# Substitutions in a nanobody against a glutathione S-transferase domain protein

The target is a glutathione S-transferase domain protein from Actinomycetes.

Target sequence: MEKIWHIADDADLAVARETGMYRMSTRGVTLESAGFVHCSYDHQVEDVAKALFAEDSDGLVVLVLDPDVLRSCGLTIRDEAESSSAGGEVYPHVYGPIPMDAVVAVRPAGFVDGEFVVGPPA

Starting nanobody, numbered sequentially: QVQLVESGGGLVQAGGSLRLSCAASGFTNSDPIMAWFRRAPGKEREFVAAIILGLGWTFYTDSVKGRFTISRDHAKNTVSLQMNSLRPEDTAVYYCATYDGRGRQYYWGQGTRVTVSA

The two are predicted to dock like this:
């Protein structure tokens, strides 16, 4: 089973640990606004990190999610293109808040010499 | 200093279309998030749509999905909101906004008024 990844700010994870639910789609865009949490497969995560997080990369983590656990919690996962590019790459979108019980690992992350590096599970 | 200038607002009949534009300048990084919010009379400002300029990813609030399209035009820091099938409840002042990662907040333009008549 292929896990899906979500790049998060550690401040948002801290809120999610207190409330039990993670509610960000991506940096600057809430689940409430977008309707889904934007996620990546592992081969996609570096390009996303470089595009969104390289200029402000302190306190990044990767949430590792199990699609089977997410679906068992009643969440729909759709592989969808982001729509603005012809032939656009598809990404997994999780339609609903992510319960912290569905986060199978939290991995510290950041940039080292311009490369996105994901550390071992904390 | 980021500066945002909206244009294209006006009066339109229900079922009609309108295209808003936002010119942005003064960014200190290379990949801003650009968004449209709106404030209807007596209501709080609400999210409408966003685009992540470096990736071209778009996001929409449910009430506008399928009717509104956010896009960037050939000018890299100019974004547009194509609004089709307009309804009276879309009447609002529309604000262009950009996300500031340092302050973790949006910067706002002055707004452009859209009025949709029945």
């Amino acid at each position: 089973m292929e896990k899906i990844w979500h790049i998060a700010d550690d401040a948002d994870l801290a809120v999610a640990r207190e409330t039990g639910m993670y509610r960000m789609s991506t940096r600057g865009v809430t689940l409430e606004s977008a309707g889904f949490v934007h996620c990546s497969y592992d081969h996609q995560v570096e390009d996303v990190a470089k595009a969104l997080f390289a200029e402000d990369s302190d306190g990044l983590v990767v949430l590792v999610l199990d699609p089977d656990v997410l679906r068992s919690c009643g969440l729909t996962i759709r592989d969808e293109a982001e729509s603005s590019s012809a032939g656009g790459e598809v990404y997994p979108h999780v339609y609903g808040p992510i319960p912290m019980d569905a986060v199978v690992a939290v991995r510290p992350a950041g940039f080292v010499d311009g490369e996105f590096v994901v550390g071992p599970p904390a | 200093q980021v500066q945002l200038v909206e244009s294209g607002g006006g009066l339109v009949q229900a079922g009609g279309s309108l295209r808003l534009s936002c010119a942005a300048s003064g960014f200190t990084n290379s990949d801003p998030i650009m968004a449209w919010f709106r404030r209807a009379p007596g209501k709080e400002r609400e999210f409408v749509a966003a685009i992540i300029l470096g990736l071209g990813w778009t996001f929409y609030t449910d009430s506008v999905k399928g009717r509104f399209t956010i896009s960037r035009d050939h000018a890299k820091n100019t974004v547009s909101l194509q609004m089709n099938s307009l309804r009276p409840e879309d009447t609002a002042v529309y604000y262009c906004a950009t996300y500031d990662g340092r302050g973790r907040q949006y910067y706002w333009g002055q707004g452009t008024r859209v009025t949709v008549s029945a």

All structures and effects on binding are computed, and none has been tested experimentally.

## P32I/G101S

In short, P32I/G101S is predicted to bind better. In CDR1, P32 has no steady target contact, whereas I32 brushes target R27 and L52. In CDR3, G101 grazes target D56, and S101 also reaches target R27 and E55. Either light addition may help, and this mutant becomes the parent sequence.

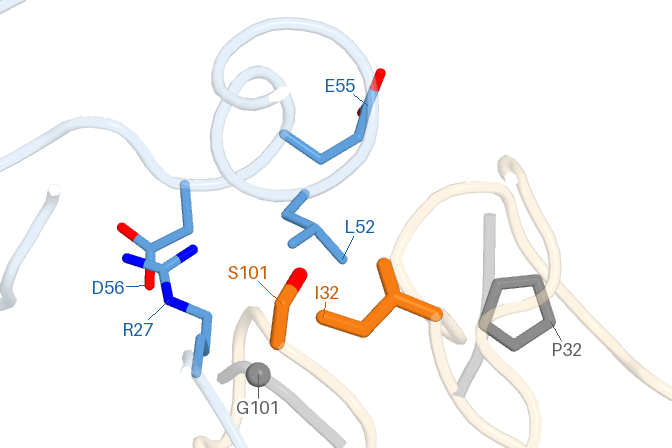
P32I/G101S near target R27, L52, E55 and D56, with old side chains gray, new ones orange and target residues blue. These views use one predicted model apiece and draw its polar contacts as dashes; a bond that most other predictions lack is treated as absent in the text.

## G56S/F59L

The predicted change in binding for G56S/F59L is a large decrease. In the parent's CDR2, G56 has no steady contact and F59 rests against target V29, A34 and F36. The mutant cannot be placed reliably, so contacts offer no explanation, although losing glycine could strain the loop.

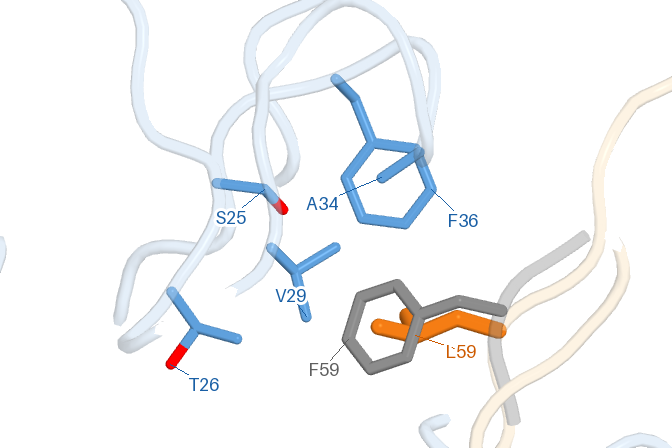
F59L beside target V29, A34 and F36.

## I52G/Y106H

Following I52G/Y106H, the modeled complex is much less stable. Binder I52 normally meets target L52, while binder Y106 hydrogen-bonds to the backbone of target G28. No dependable pose emerges, possibly because glycine removes the packing surface or the shorter histidine cannot make the bond.

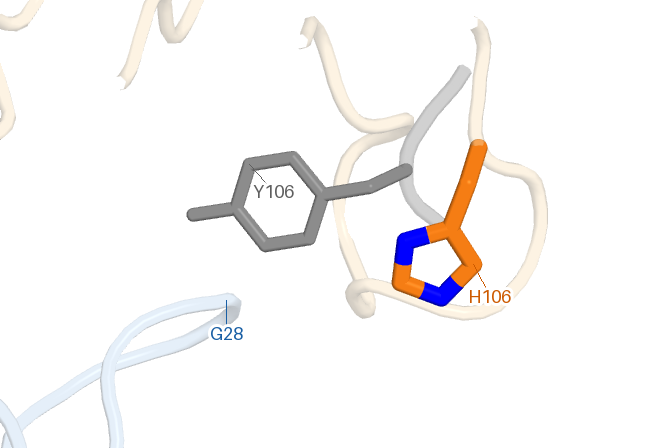
Y106H near target G28, with the mutant overlaid on the parent's pose.

## W57K/F59I

For W57K/F59I, the prediction is much weaker binding. The parent's W57 lies against target H38, V48, E82 and Y91, and its F59 covers target V29, A34 and F36. The mutant's placement is uncertain. A flexible, charged lysine and a smaller isoleucine probably cannot together replace these broad aromatic surfaces.

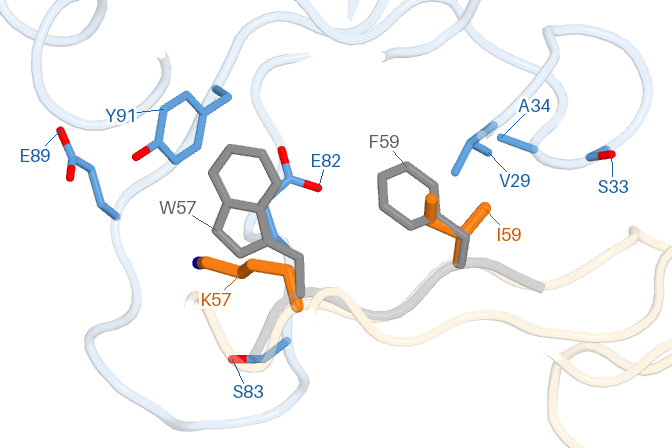
W57K/F59I overlaid on the parent's pose, near target V29, A34, E82 and Y91.

## D31Y/T58L/D100S

Computed binding increases with D31Y/T58L/D100S. Binder L58 keeps the backbone-to-backbone hydrogen bond with target E82 but loses threonine's side-chain bond. Positions 31 and 100 make no steady contact before or after.

Elsewhere, binder N29 and S101 gain hydrogen bonds to target E55 and R27, respectively, and binder R102 forms a salt bridge with target E55. Removing the aspartates may ease the approach to this largely acidic region, but no substitution is isolated. All three are carried forward.

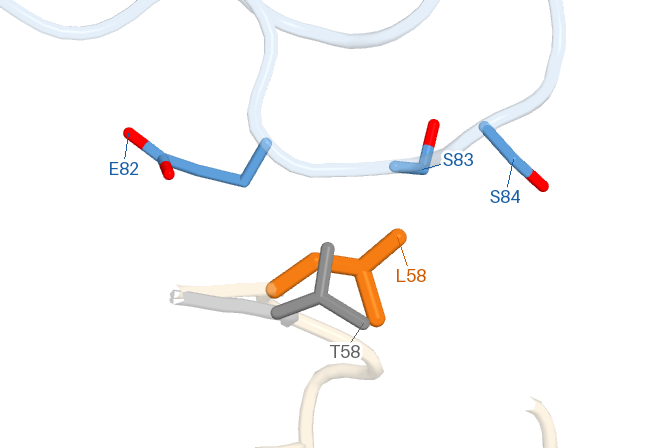
T58L beside target E82, S83 and S84.

## N29S/S101L

Following N29S/S101L, the complex is predicted to be less stable. Binder S29 still hydrogen-bonds to target E55 but lacks asparagine's packing. Binder L101 trades a hydrogen bond to target R27 for packing against target R27, E55 and D56, and the binder's R102 salt bridge disappears. Leucine may be a poor match for these charged neighbors.

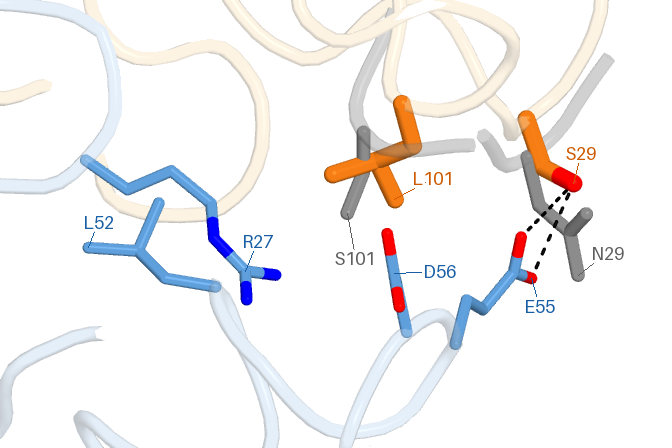
N29S/S101L near target R27, L52, E55 and D56.

## Y99S/R104H

In brief, Y99S/R104H is expected to bind far worse. In the parent's CDR3, Y99 sits against target R27 and G28. Binder R104, despite the nearby positive charge of target R27, forms salt bridges with target D9 and D56 and hydrogen-bonds to the target D58 backbone. The mutant has no reliable pose, plausibly because serine lacks the ring and histidine is shorter than arginine and mostly neutral.

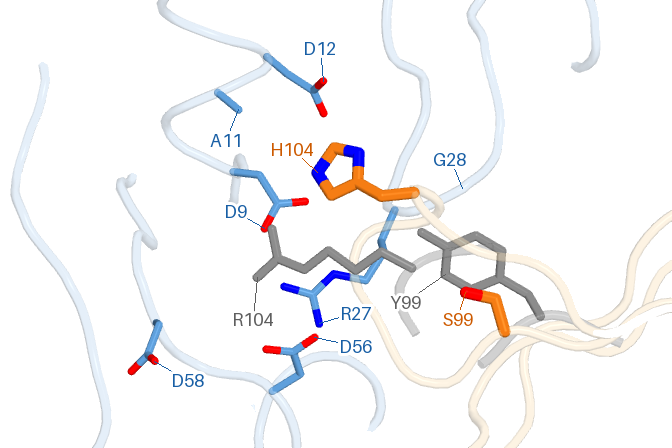
Y99S/R104H near target D9, R27, G28, D56 and D58.

## I33T/S101R

Predicted binding drops sharply with I33T/S101R. The parent's I33 contacts target G28, and its S101 hydrogen-bonds to target R27. Threonine reduces nonpolar surface, and arginine could repel target R27, but without a trustworthy pose both explanations are tentative.

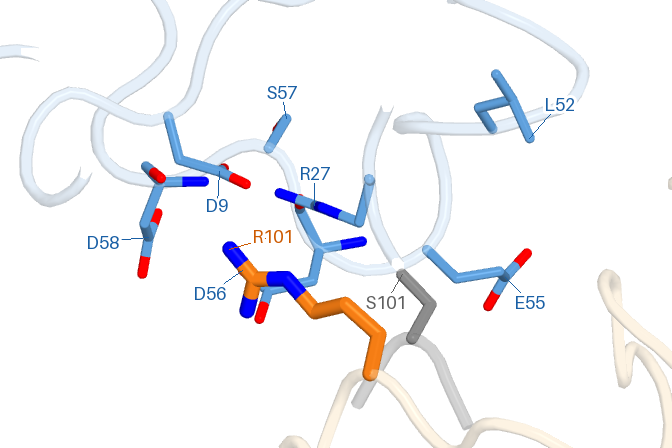
S101R overlaid on the parent's pose, near target R27, E55 and D56.

## G56N/L58T/F59M

With G56N/L58T/F59M, the modeled complex is less stable. Binder N56 grazes target E82 and S83 as glycine does, and binder T58 restores the side-chain bond to the target E82 backbone. Binder M59 retains target V29 but loses target A34 and F36. That narrower packing, or reduced backbone freedom at position 56, may outweigh the recovered bond.

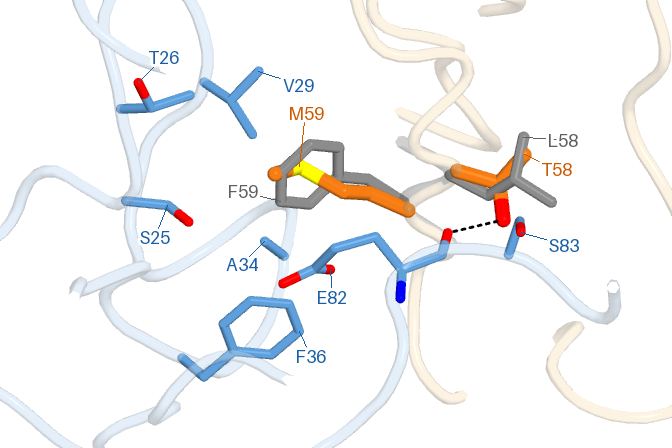
L58T/F59M near target V29, A34, F36 and E82.

## I32Y/I33F

The prediction for I32Y/I33F is much poorer binding. The parent's I32 and I33 lie against target L52 and G28, respectively. No clear binding geometry emerges for the mutant, and adjacent aromatic rings may be too bulky for this stretch of CDR1.

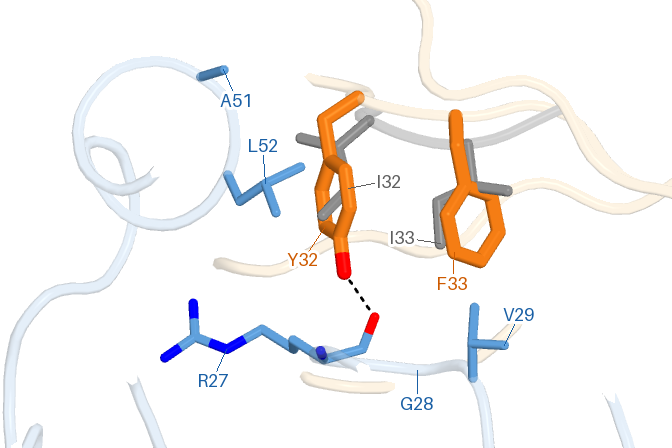
I32Y/I33F near target R27, G28, V29 and L52.

## I33L/S101N

Computed binding shows essentially no change with I33L/S101N. Binder L33 exchanges packing against target G28 for glancing contact with target R27 and V29. Binder N101 keeps the hydrogen bond to target R27, adds one to the target L52 backbone, and leans against target R27 and D56.

Binder F59 also reaches target T26, while binder N29 loses its hydrogen bond to target E55. Gains and losses appear to balance, and the parent sequence is retained.

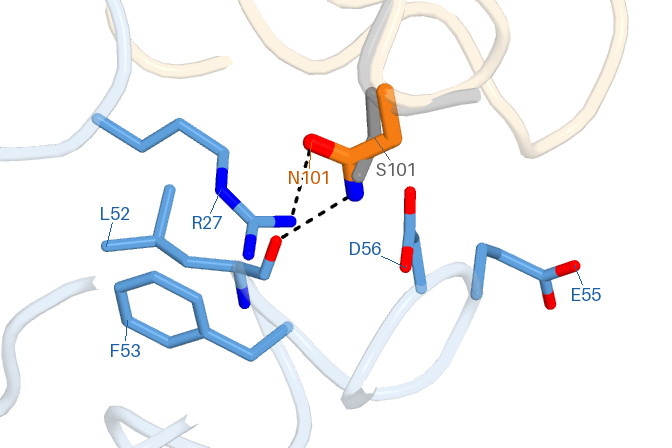
S101N near target R27, L52 and D56.

## I52L/F59L

Following I52L/F59L, the complex is predicted to be about equally stable. Leucine at binder position 52 preserves contact with target L52. Binder L59 holds target V29 and A34 but not F36, and binder S101 loses its bond to target R27. The parent sequence stays. Tolerance of F59L here suggests that G56S contributes to the G56S/F59L decline, although the backgrounds differ.

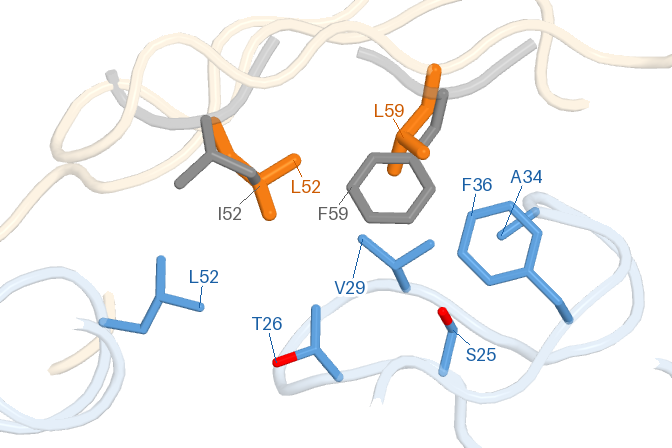
I52L/F59L near target V29, A34, F36 and L52.

## I32F/L58H

In short, I32F/L58H is expected to bind worse. Binder F32 adds target R27 to the existing contact with target L52, and binder H58 keeps the backbone bond with target E82. However, binder N29 loses packing against target E55, and binder S101 its bond to target R27. The larger ring at position 32 may disturb these neighbors.

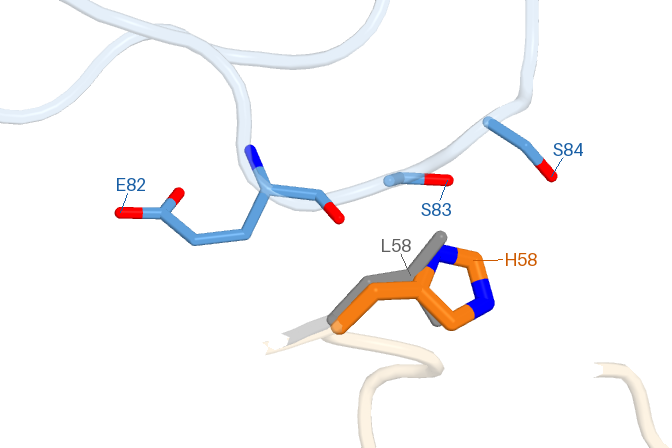
L58H beside target E82, S83 and S84.

## I33L/I52T

The predicted change in binding for I33L/I52T is a large increase. Binder L33 again gives up packing against target G28 to brush target R27 and V29, while binder T52 still meets target L52. Binder L55 gains target V48, and binder F59 gains target T26 and H38, although binder N29 and S101 lose their hydrogen bonds.

Because I33L/S101N is neutral, the smaller threonine may be what lets CDR2 settle closer, but it is not tested alone. This mutant becomes the parent sequence.

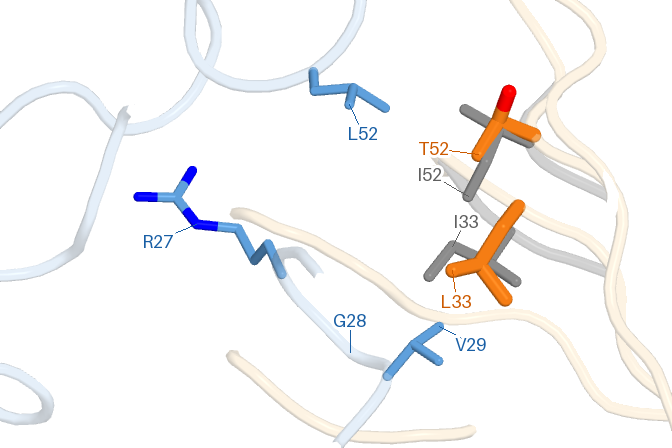
I33L/I52T near target R27, G28, V29 and L52.

## L55F/G56T/W57T

After L55F/G56T/W57T, the modeled complex is far less stable. The parent's L55 contacts target V48 and A51, its G56 grazes target E82 and S84, and its W57 spans target H38, V48, L52, E82 and Y91. The mutant shifts position, none of the new residues makes steady contact, and binder L58 and F59 lose target S83 and H38, respectively. This CDR2 segment therefore appears to anchor the pose.

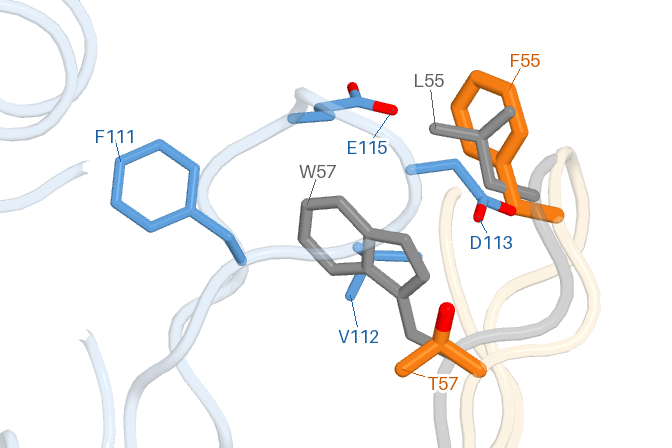
L55F/W57T near target F111, V112, D113 and E115, with the parent overlaid on the mutant's pose.

## N29K/G54I

Computed binding increases with N29K/G54I. Binder K29 keeps the packing against target E55, and its positive charge adds a salt bridge. Binder I54 sits against target A51, which glycine only grazes. Binder S101 gains hydrogen bonds to target R27 and the target L52 backbone, while binder L58 loses target S83. Charge pairing and nonpolar packing may each contribute, and both substitutions are kept.

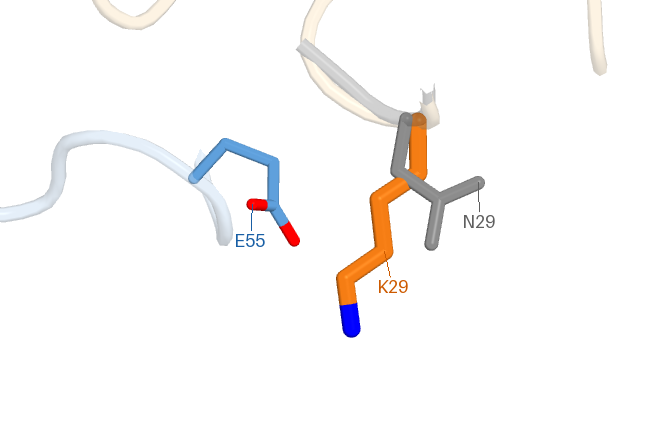
N29K beside target E55.

## N29K/D31Y/P32I/I33L/I52T/G54I/T58L/D100S/G101S

The best design combines these substitutions, has a confidently modeled interface, and is predicted to bind far better than the starting nanobody.

Final sequence: QVQLVESGGGLVQAGGSLRLSCAASGFTKSYILMAWFRRAPGKEREFVAAITLILGWLFYTDSVKGRFTISRDHAKNTVSLQMNSLRPEDTAVYYCATYSSRGRQYYWGQGTRVTVSA

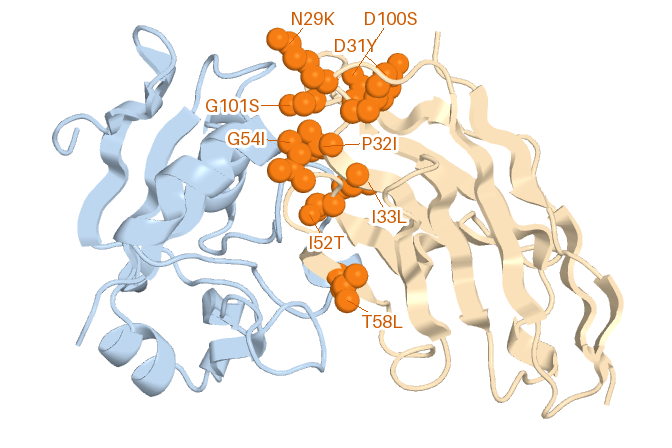
The final complex, with the target pale blue, the binder pale orange and side chains that differ from the start as orange spheres.

The predictions favor a nonpolar CDR2 surface: W57 against target H38, V48, L52, E82 and Y91, phenylalanine or possibly leucine at 59 against target V29 and A34, and aliphatic residues at 54 and 55 beside target A51. A compact threonine suits binder position 52, while position 58 hydrogen-bonds through its backbone.

Around this core, the models favor positive binder residues facing target acids, with K29 and R102 at target E55 and R104 at target D9 and D56. Near target R27 and G28, they favor binder Y99 and Y106, aliphatic residues at 32 and 33, and a small, neutral hydrogen-bonding residue at 101.

They disfavor replacing binder G56, W57, Y99 or R104, removing the side chain at 52, adding aromatic bulk at 32 or 33, and placing leucine or arginine at 101. Each caution is inferred from mutants carrying several substitutions.